Redesigning a minibinder for an ABM domain-containing protein

The target is an ABM domain-containing protein from Alphaproteobacteria.

Target sequence: MKKLSIIRFKPKPEHYGEFVKSLKHFISLPDRKGIVDSFIMTKDEEVFSIVVRHADQLESDSKQGVEYLNTVRHMLQEYNEIDRHTIPLTGDLVE

Starting binder sequence: SHRKLSKKEVKEGIKETEELMAKSLAVIRRRDRAGIKKGTEELKNQLNDLSIILRQIKQGHADVFVPWFKELAKEVRAAMQ

Structure prediction before any mutation:
Amino acid sequence: MKKLSIIRFKPKPEHYGEFVKSLKHFISLPDRKGIVDSFIMTKDEEVFSIVVRHADQLESDSKQGVEYLNTVRHMLQEYNEIDRHTIPLTGDLVE
Amino acid sequence: SHRKLSKKEVKEGIKETEELMAKSLAVIRRRDRAGIKKGTEELKNQLNDLSIILRQIKQGHADVFVPWFKELAKEVRAAMQ
């Protein structure tokens, strides 16, 4: 079974290009096992990481994602006090 | 492989996560008003981790994220003193 995640970020304007480059590098890392497909979408000031992965990799990929997030928070705006720098949505992939 | 949680266990996981998030936010706000910077950024990161976890639990992934919540909660409670 496959999961699809949409992970939202709102880069600071002065770091926008640097953040997109960093995200491209992260999604290309060879140790991200279980990734079936990955895409980056931009809309207005937001950047969306779209990831399709095998369901049994959800925990490991999510932990890698939180670890990555902690390295890039300085490039990001906060959505609010609780979500801070990211808002995730994960569901089942319909094929 | 994760154990499948009952509906009751999922509901309790949501409640516990929401309660810890509210407490953490109150502590963060108090520290910000007092100008206390030591450890406050780390607690803010932990609140964000709890928010990620809560969203994933509510989105049907509690088997993965409730156990993660329970481990993180120990660290968060320690950080709040």

Nothing here is measured in a lab: structures and outcomes alike are computed predictions.

Trial 1. True or false: the binder mutation N48H makes binding less tight than in the template, the best design so far, which for now is the starting one?

Prediction: False; binding is roughly equal. N48, in the binder's second helix, hydrogen bonds to the target's R73 and the backbone of D83, and rests against R84. Histidine keeps these partners and also reaches the target's H85 and T86, but nearby contacts shift, and binder S51 loses its bond to target D83. The gains and losses may cancel, and the template stays as it is.

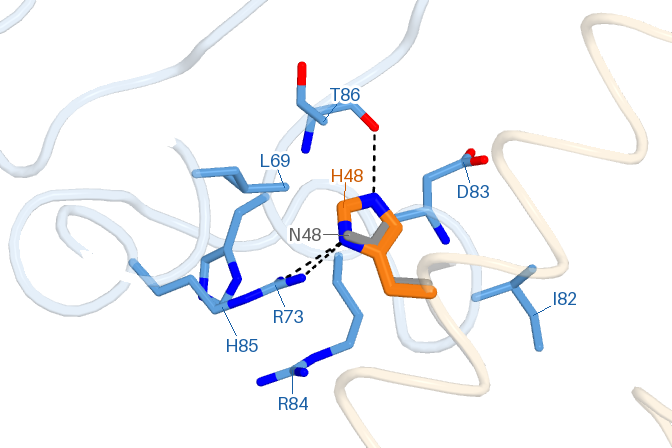
N48H, with the old side chain in gray, the new one in orange, and target residues including R73, D83, R84 and T86 in blue. Each close-up shows one of several predicted models, with close polar atoms joined by dashes; the discussion ignores those that don't recur across predictions.

Trial 2. Can you tell whether F65N improves or worsens binding to the target?

Prediction: It worsens it greatly. From the binder's third helix, F65 lies against the target's L58 and S62, whereas asparagine finds no lasting partner. A small polar group probably cannot replace the ring as a cover for the target's leucine. F65 stays.

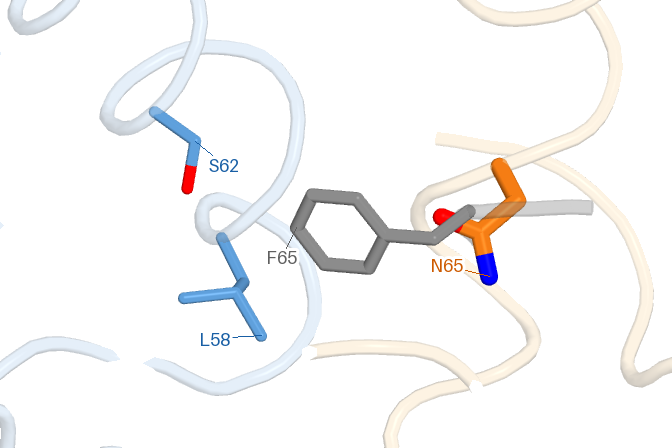
F65N beside the target's L58 and S62.

Trial 3. What does H61N do to the interaction with the target?

Prediction: It tightens the interaction. H61, in the third helix, touches the target's K3, L58 and T90 and hydrogen bonds to the T90 backbone. Asparagine stays against L58 and forms a hydrogen bond with K3. A compact amide may be a better neighbour for that lysine than a histidine ring is. H61N joins the template.

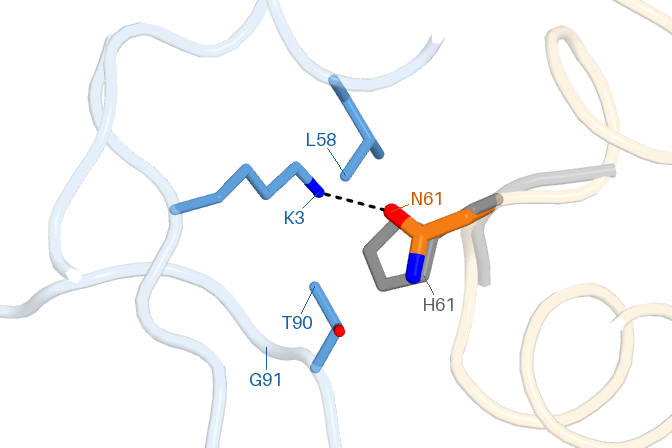
H61N with the target's K3, L58 and T90.

Trial 4. Is the interaction likely to be reinforced by V64W?

Prediction: Yes, likely reinforced. Valine at this third-helix position reaches only the target's E59. Tryptophan instead spreads over the target's M1, K3, A55 and L58 and hydrogen bonds to the A55 backbone. The large ring seems to cover surface that valine leaves open, while its NH offers a polar anchor. The template now carries H61N and V64W.

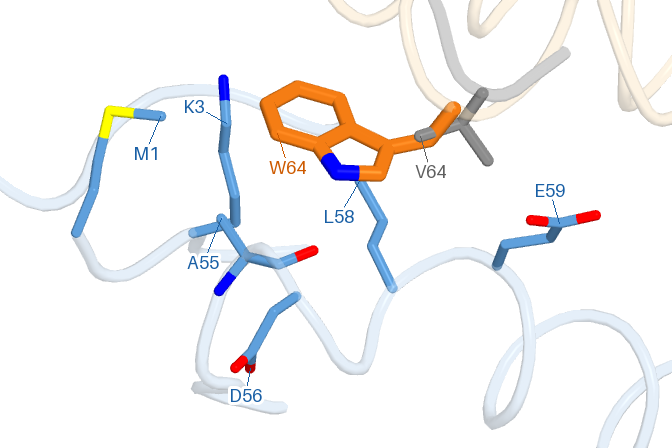
V64W among the target's M1, K3, A55, L58 and E59.

Trial 5. True or false: the R55L variant binds less tightly than the template does?

Prediction: True, it binds less tightly. R55, in the second helix, makes a salt bridge with the target's D83 and lies along I87 and P88. Leucine keeps only the contact with P88, and binder S51 also loses its hydrogen bond to target D83. Both the charge and the reach of arginine appear useful, so R55 is kept.

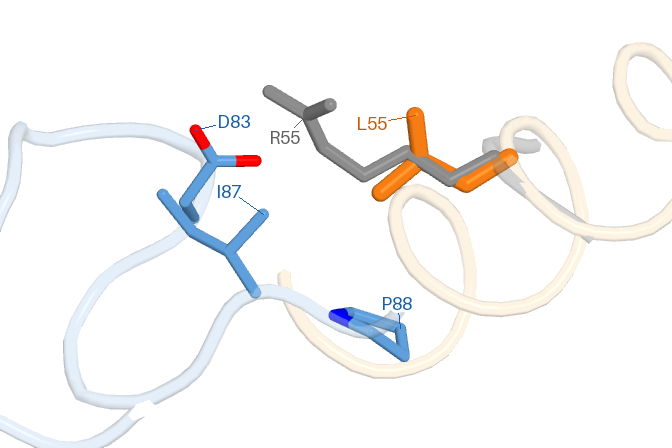
R55L with the target's D83, I87 and P88.

Trial 6. Does E71I improve or worsen binding?

Prediction: It worsens it. E71, in the third helix, has mixed surroundings: it sits near the like charge of the target's E59 but forms a salt bridge with the target's K63. Isoleucine removes both and makes no stable contact of its own. The salt bridge may be worth more than the repulsion costs. The template keeps E71.

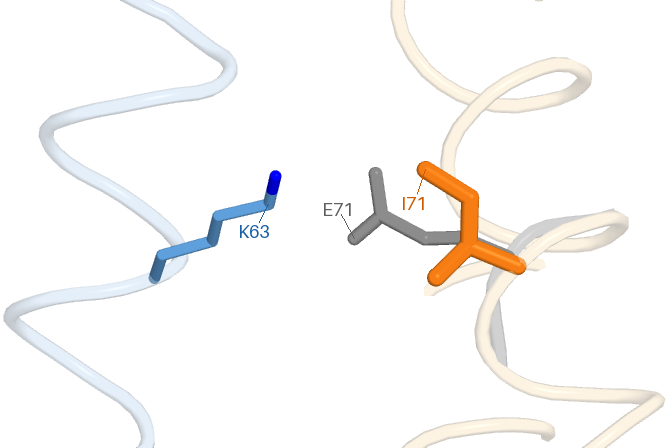
E71I near the target's K63.

Trial 7. Can you say what S51K does to the interaction?

Prediction: It loosens the interaction sharply. The small S51, in the second helix, fits against the target's I82 and hydrogen bonds to D83. Lysine gains a salt bridge with D83 and bonds to the target's backbone, but the binder's L47, I52 and R55 lose their contacts with the target's I82, T86 and I87, respectively. The long side chain probably crowds its neighbours off the surface. S51 remains.

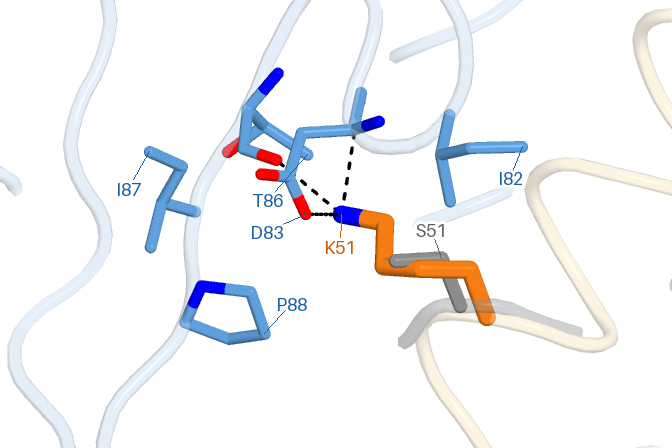
S51K with the target's I82, D83, T86 and I87.

Trial 8. Is W68M likely to reinforce the interaction?

Prediction: No, it likely undermines it. W68, in the third helix, spans E59, S62, K63 and V66 on a target helix. Methionine holds on to S62 and K63 only. Although hydrophobic, its narrow chain seems unable to stand in for a broad ring, and the mutation is dropped.

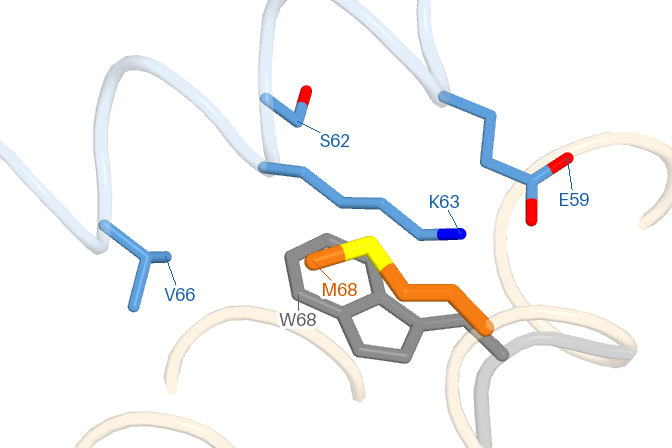
W68M facing the target's E59, S62, K63 and V66.

Trial 9. True or false: with R29Q, the binder holds the target less tightly than the template does?

Prediction: True, it holds it less tightly. R29 reaches from the binder's first helix to form a salt bridge with E81 in a target loop. Glutamine, shorter and uncharged, only grazes that residue. The lost charge pair is the likely cause, and R29 stays.

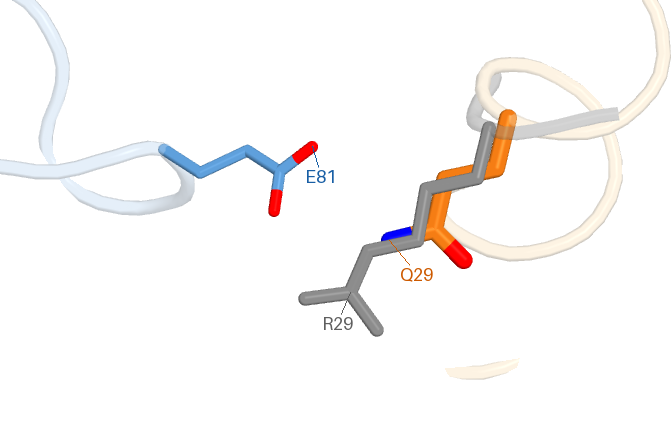
R29Q beside the target's E81.

Trial 10. Would you expect N48G to improve or worsen binding?

Prediction: It improves it. Glycine gives up asparagine's hydrogen bonds to the target's R73 and D83 backbone, and only brushes I82 and D83. Next door, binder D49 regains a salt bridge to target R73 that is present in the starting design. The contacts do not fully explain the gain. Since histidine's extra contacts bring no benefit here, the room left by removing the side chain may matter more than the bonds it makes. N48G joins H61N and V64W in the template.

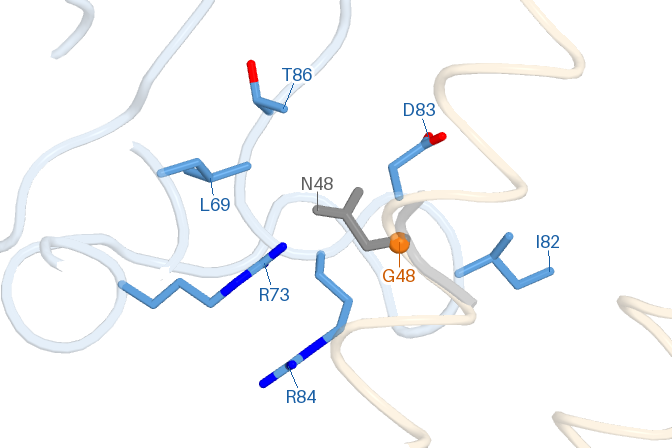
N48G with the target's R73, I82, D83 and R84.

Trial 11. What does R55L do to the interaction now that the template contains G48?

Prediction: It loosens the interaction again. As before, leucine touches the target's P88 but loses I87 and the salt bridge to D83. This time no other contacts change, which strengthens the inference that arginine's own contacts are what matter. R55 is retained.

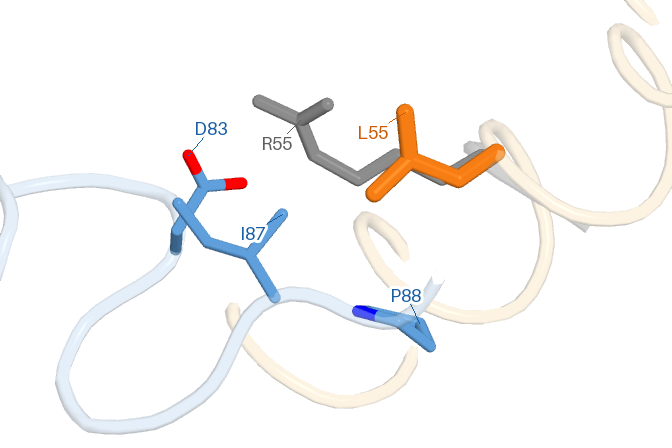
R55L alongside the target's D83, I87 and P88.

Trial 12. Is the interaction likely to be reinforced by Q56I?

Prediction: No, likely undermined, and badly. Q56, in the second helix, hydrogen bonds to T90 on a target strand. Isoleucine cannot make that bond and scarcely reaches the target's P88 and T90, while several binder contacts around target E59 rearrange. A side chain that branches close to the backbone may be the wrong shape to span this gap. The template is unchanged.

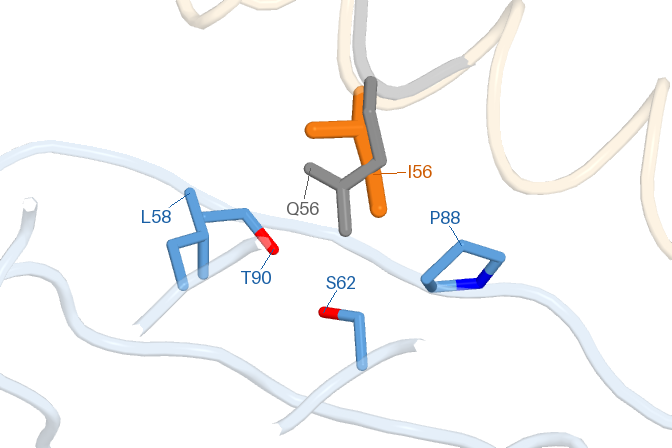
Q56I with the target's L58, S62, P88 and T90.

Trial 13. True or false: the Q56M variant binds less tightly than the template?

Prediction: False; binding is about the same. Methionine also lacks the hydrogen bond to the target's T90, but it settles against L58, P88 and T90. This suggests that the bond is replaceable, provided a flexible side chain of about glutamine's length fills the space. With no gain from the swap, Q56 stays.

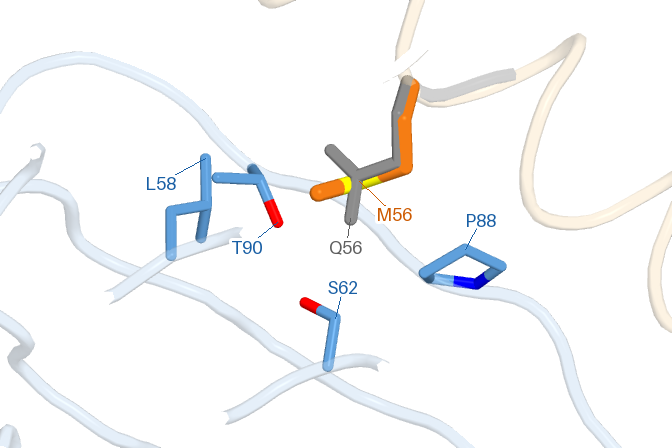
Q56M among the target's L58, S62, P88 and T90.

Trial 14. Can you tell whether D49E improves or worsens binding?

Prediction: Neither; it looks neutral. D49, in the second helix, forms a salt bridge with the target's R73, while the longer glutamate leans on the target's V66 instead. Either the new contact makes up for the old, or this bridge contributes little, which is a reason for caution in crediting it for the N48G result. The template keeps D49.

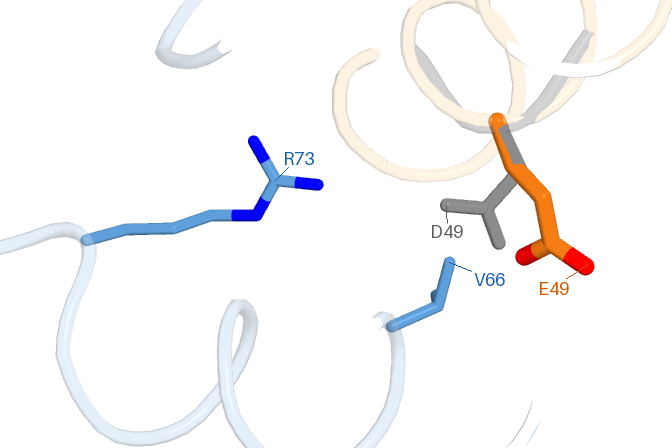
D49E with the target's V66 and R73.

Trial 15. Can you say what Q56Y does to the interaction?

Prediction: It loosens the interaction. Tyrosine trades the hydrogen bond to the target's T90 for bonds to the target's R53 and S62, and presses against L58, P88 and T90. However, the binder's Q59, N61 and W64 lose hydrogen bonds to the target's backbone at P88, T90 and A55, respectively. As with S51K, a bulkier residue appears to win its contacts at its neighbours' expense. Q56 remains.

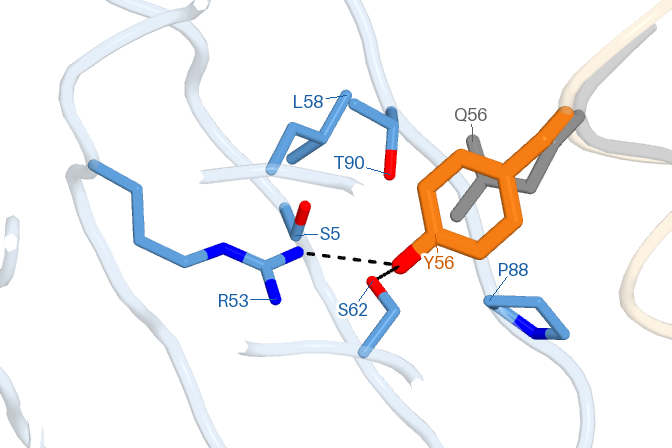
Q56Y with the target's R53, L58, S62, P88 and T90.

Trial 16. Is W68D likely to reinforce the interaction?

Prediction: No, it likely undermines it severely. Aspartate forms a salt bridge with the target's K63, but it gives up the ring's contacts with S62 and V66 and places a negative charge near the target's E59. Binder W64 also comes away from target L58. Lost packing combined with repulsion would explain why this costs more than methionine does. W68 is kept.

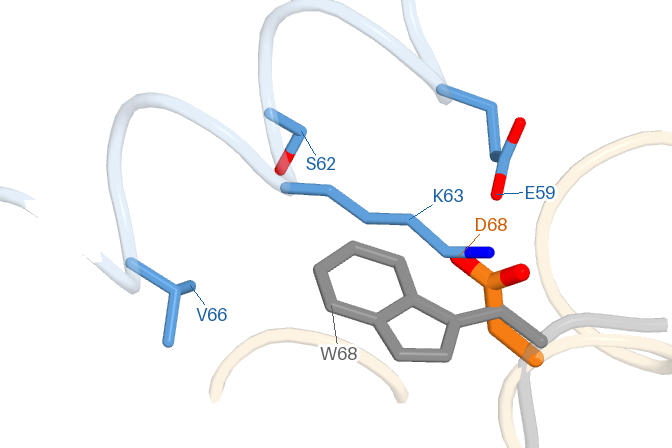
W68D facing the target's E59, S62, K63 and V66.

Trial 17. True or false: the K44L variant binds less tightly than the template does?

Prediction: True, it binds less tightly. Lysine and leucine at this second-helix position both lie against the target's R84, and the only contact lost is the packing of binder N45 against target R73. So small a change does not clearly explain the result. K44 stays.

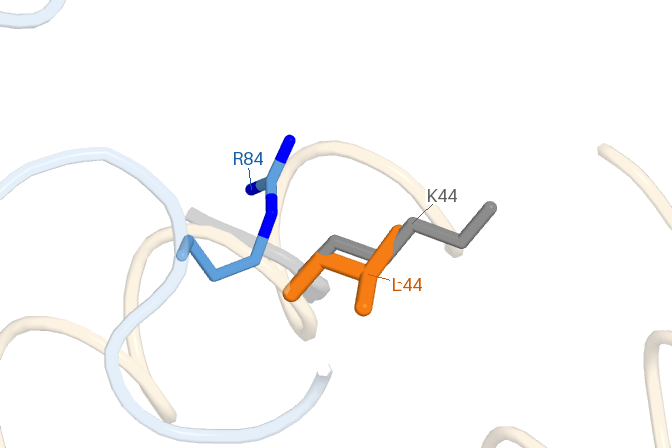
K44L beside the target's R84.

The best design overall carries N48G, H61N and V64W. It is predicted to bind far better than the starting design, and its interface is modelled with confidence.

Final binder sequence: SHRKLSKKEVKEGIKETEELMAKSLAVIRRRDRAGIKKGTEELKNQLGDLSIILRQIKQGNADWFVPWFKELAKEVRAAMQ

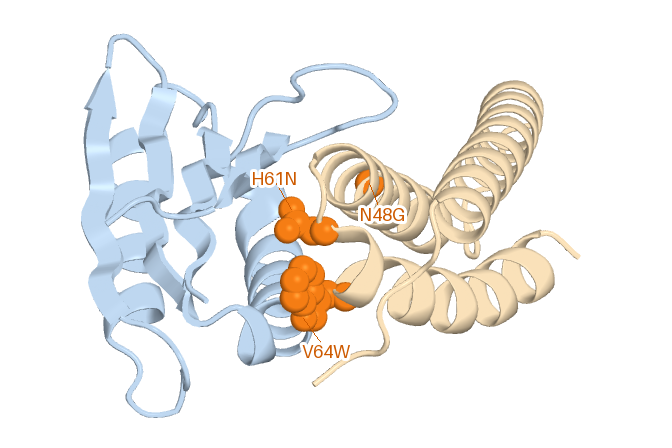
The whole final complex, with the target in pale blue, the binder in pale orange, and the side chains that differ from the start as orange spheres.

What does this target want from a binder? Along the target helix that runs through A55 to V66, the predictions favor large aromatic side chains, supplied by the binder's W64, F65 and W68. Beside them, they favor a compact amide at binder position 61 to meet the target's K3, and glutamate at position 71 to pair with the target's K63.

At the target's loop, the predictions favor arginines at binder positions 29 and 55, opposite the target's E81 and D83. They also favor small residues nearby, glycine at binder position 48 and serine at 51, and lysine over leucine at 44. Facing the target's strand around P88 and T90, binder position 56 does best with a slender, flexible glutamine or methionine.

The changes to avoid, by these predictions, are shrinking the aromatic residues, removing the charges at binder positions 29, 55 and 71, placing isoleucine at 56, and adding bulk at 51 or 56. Extra contacts from a single side chain are a poor guide when its neighbours lose theirs.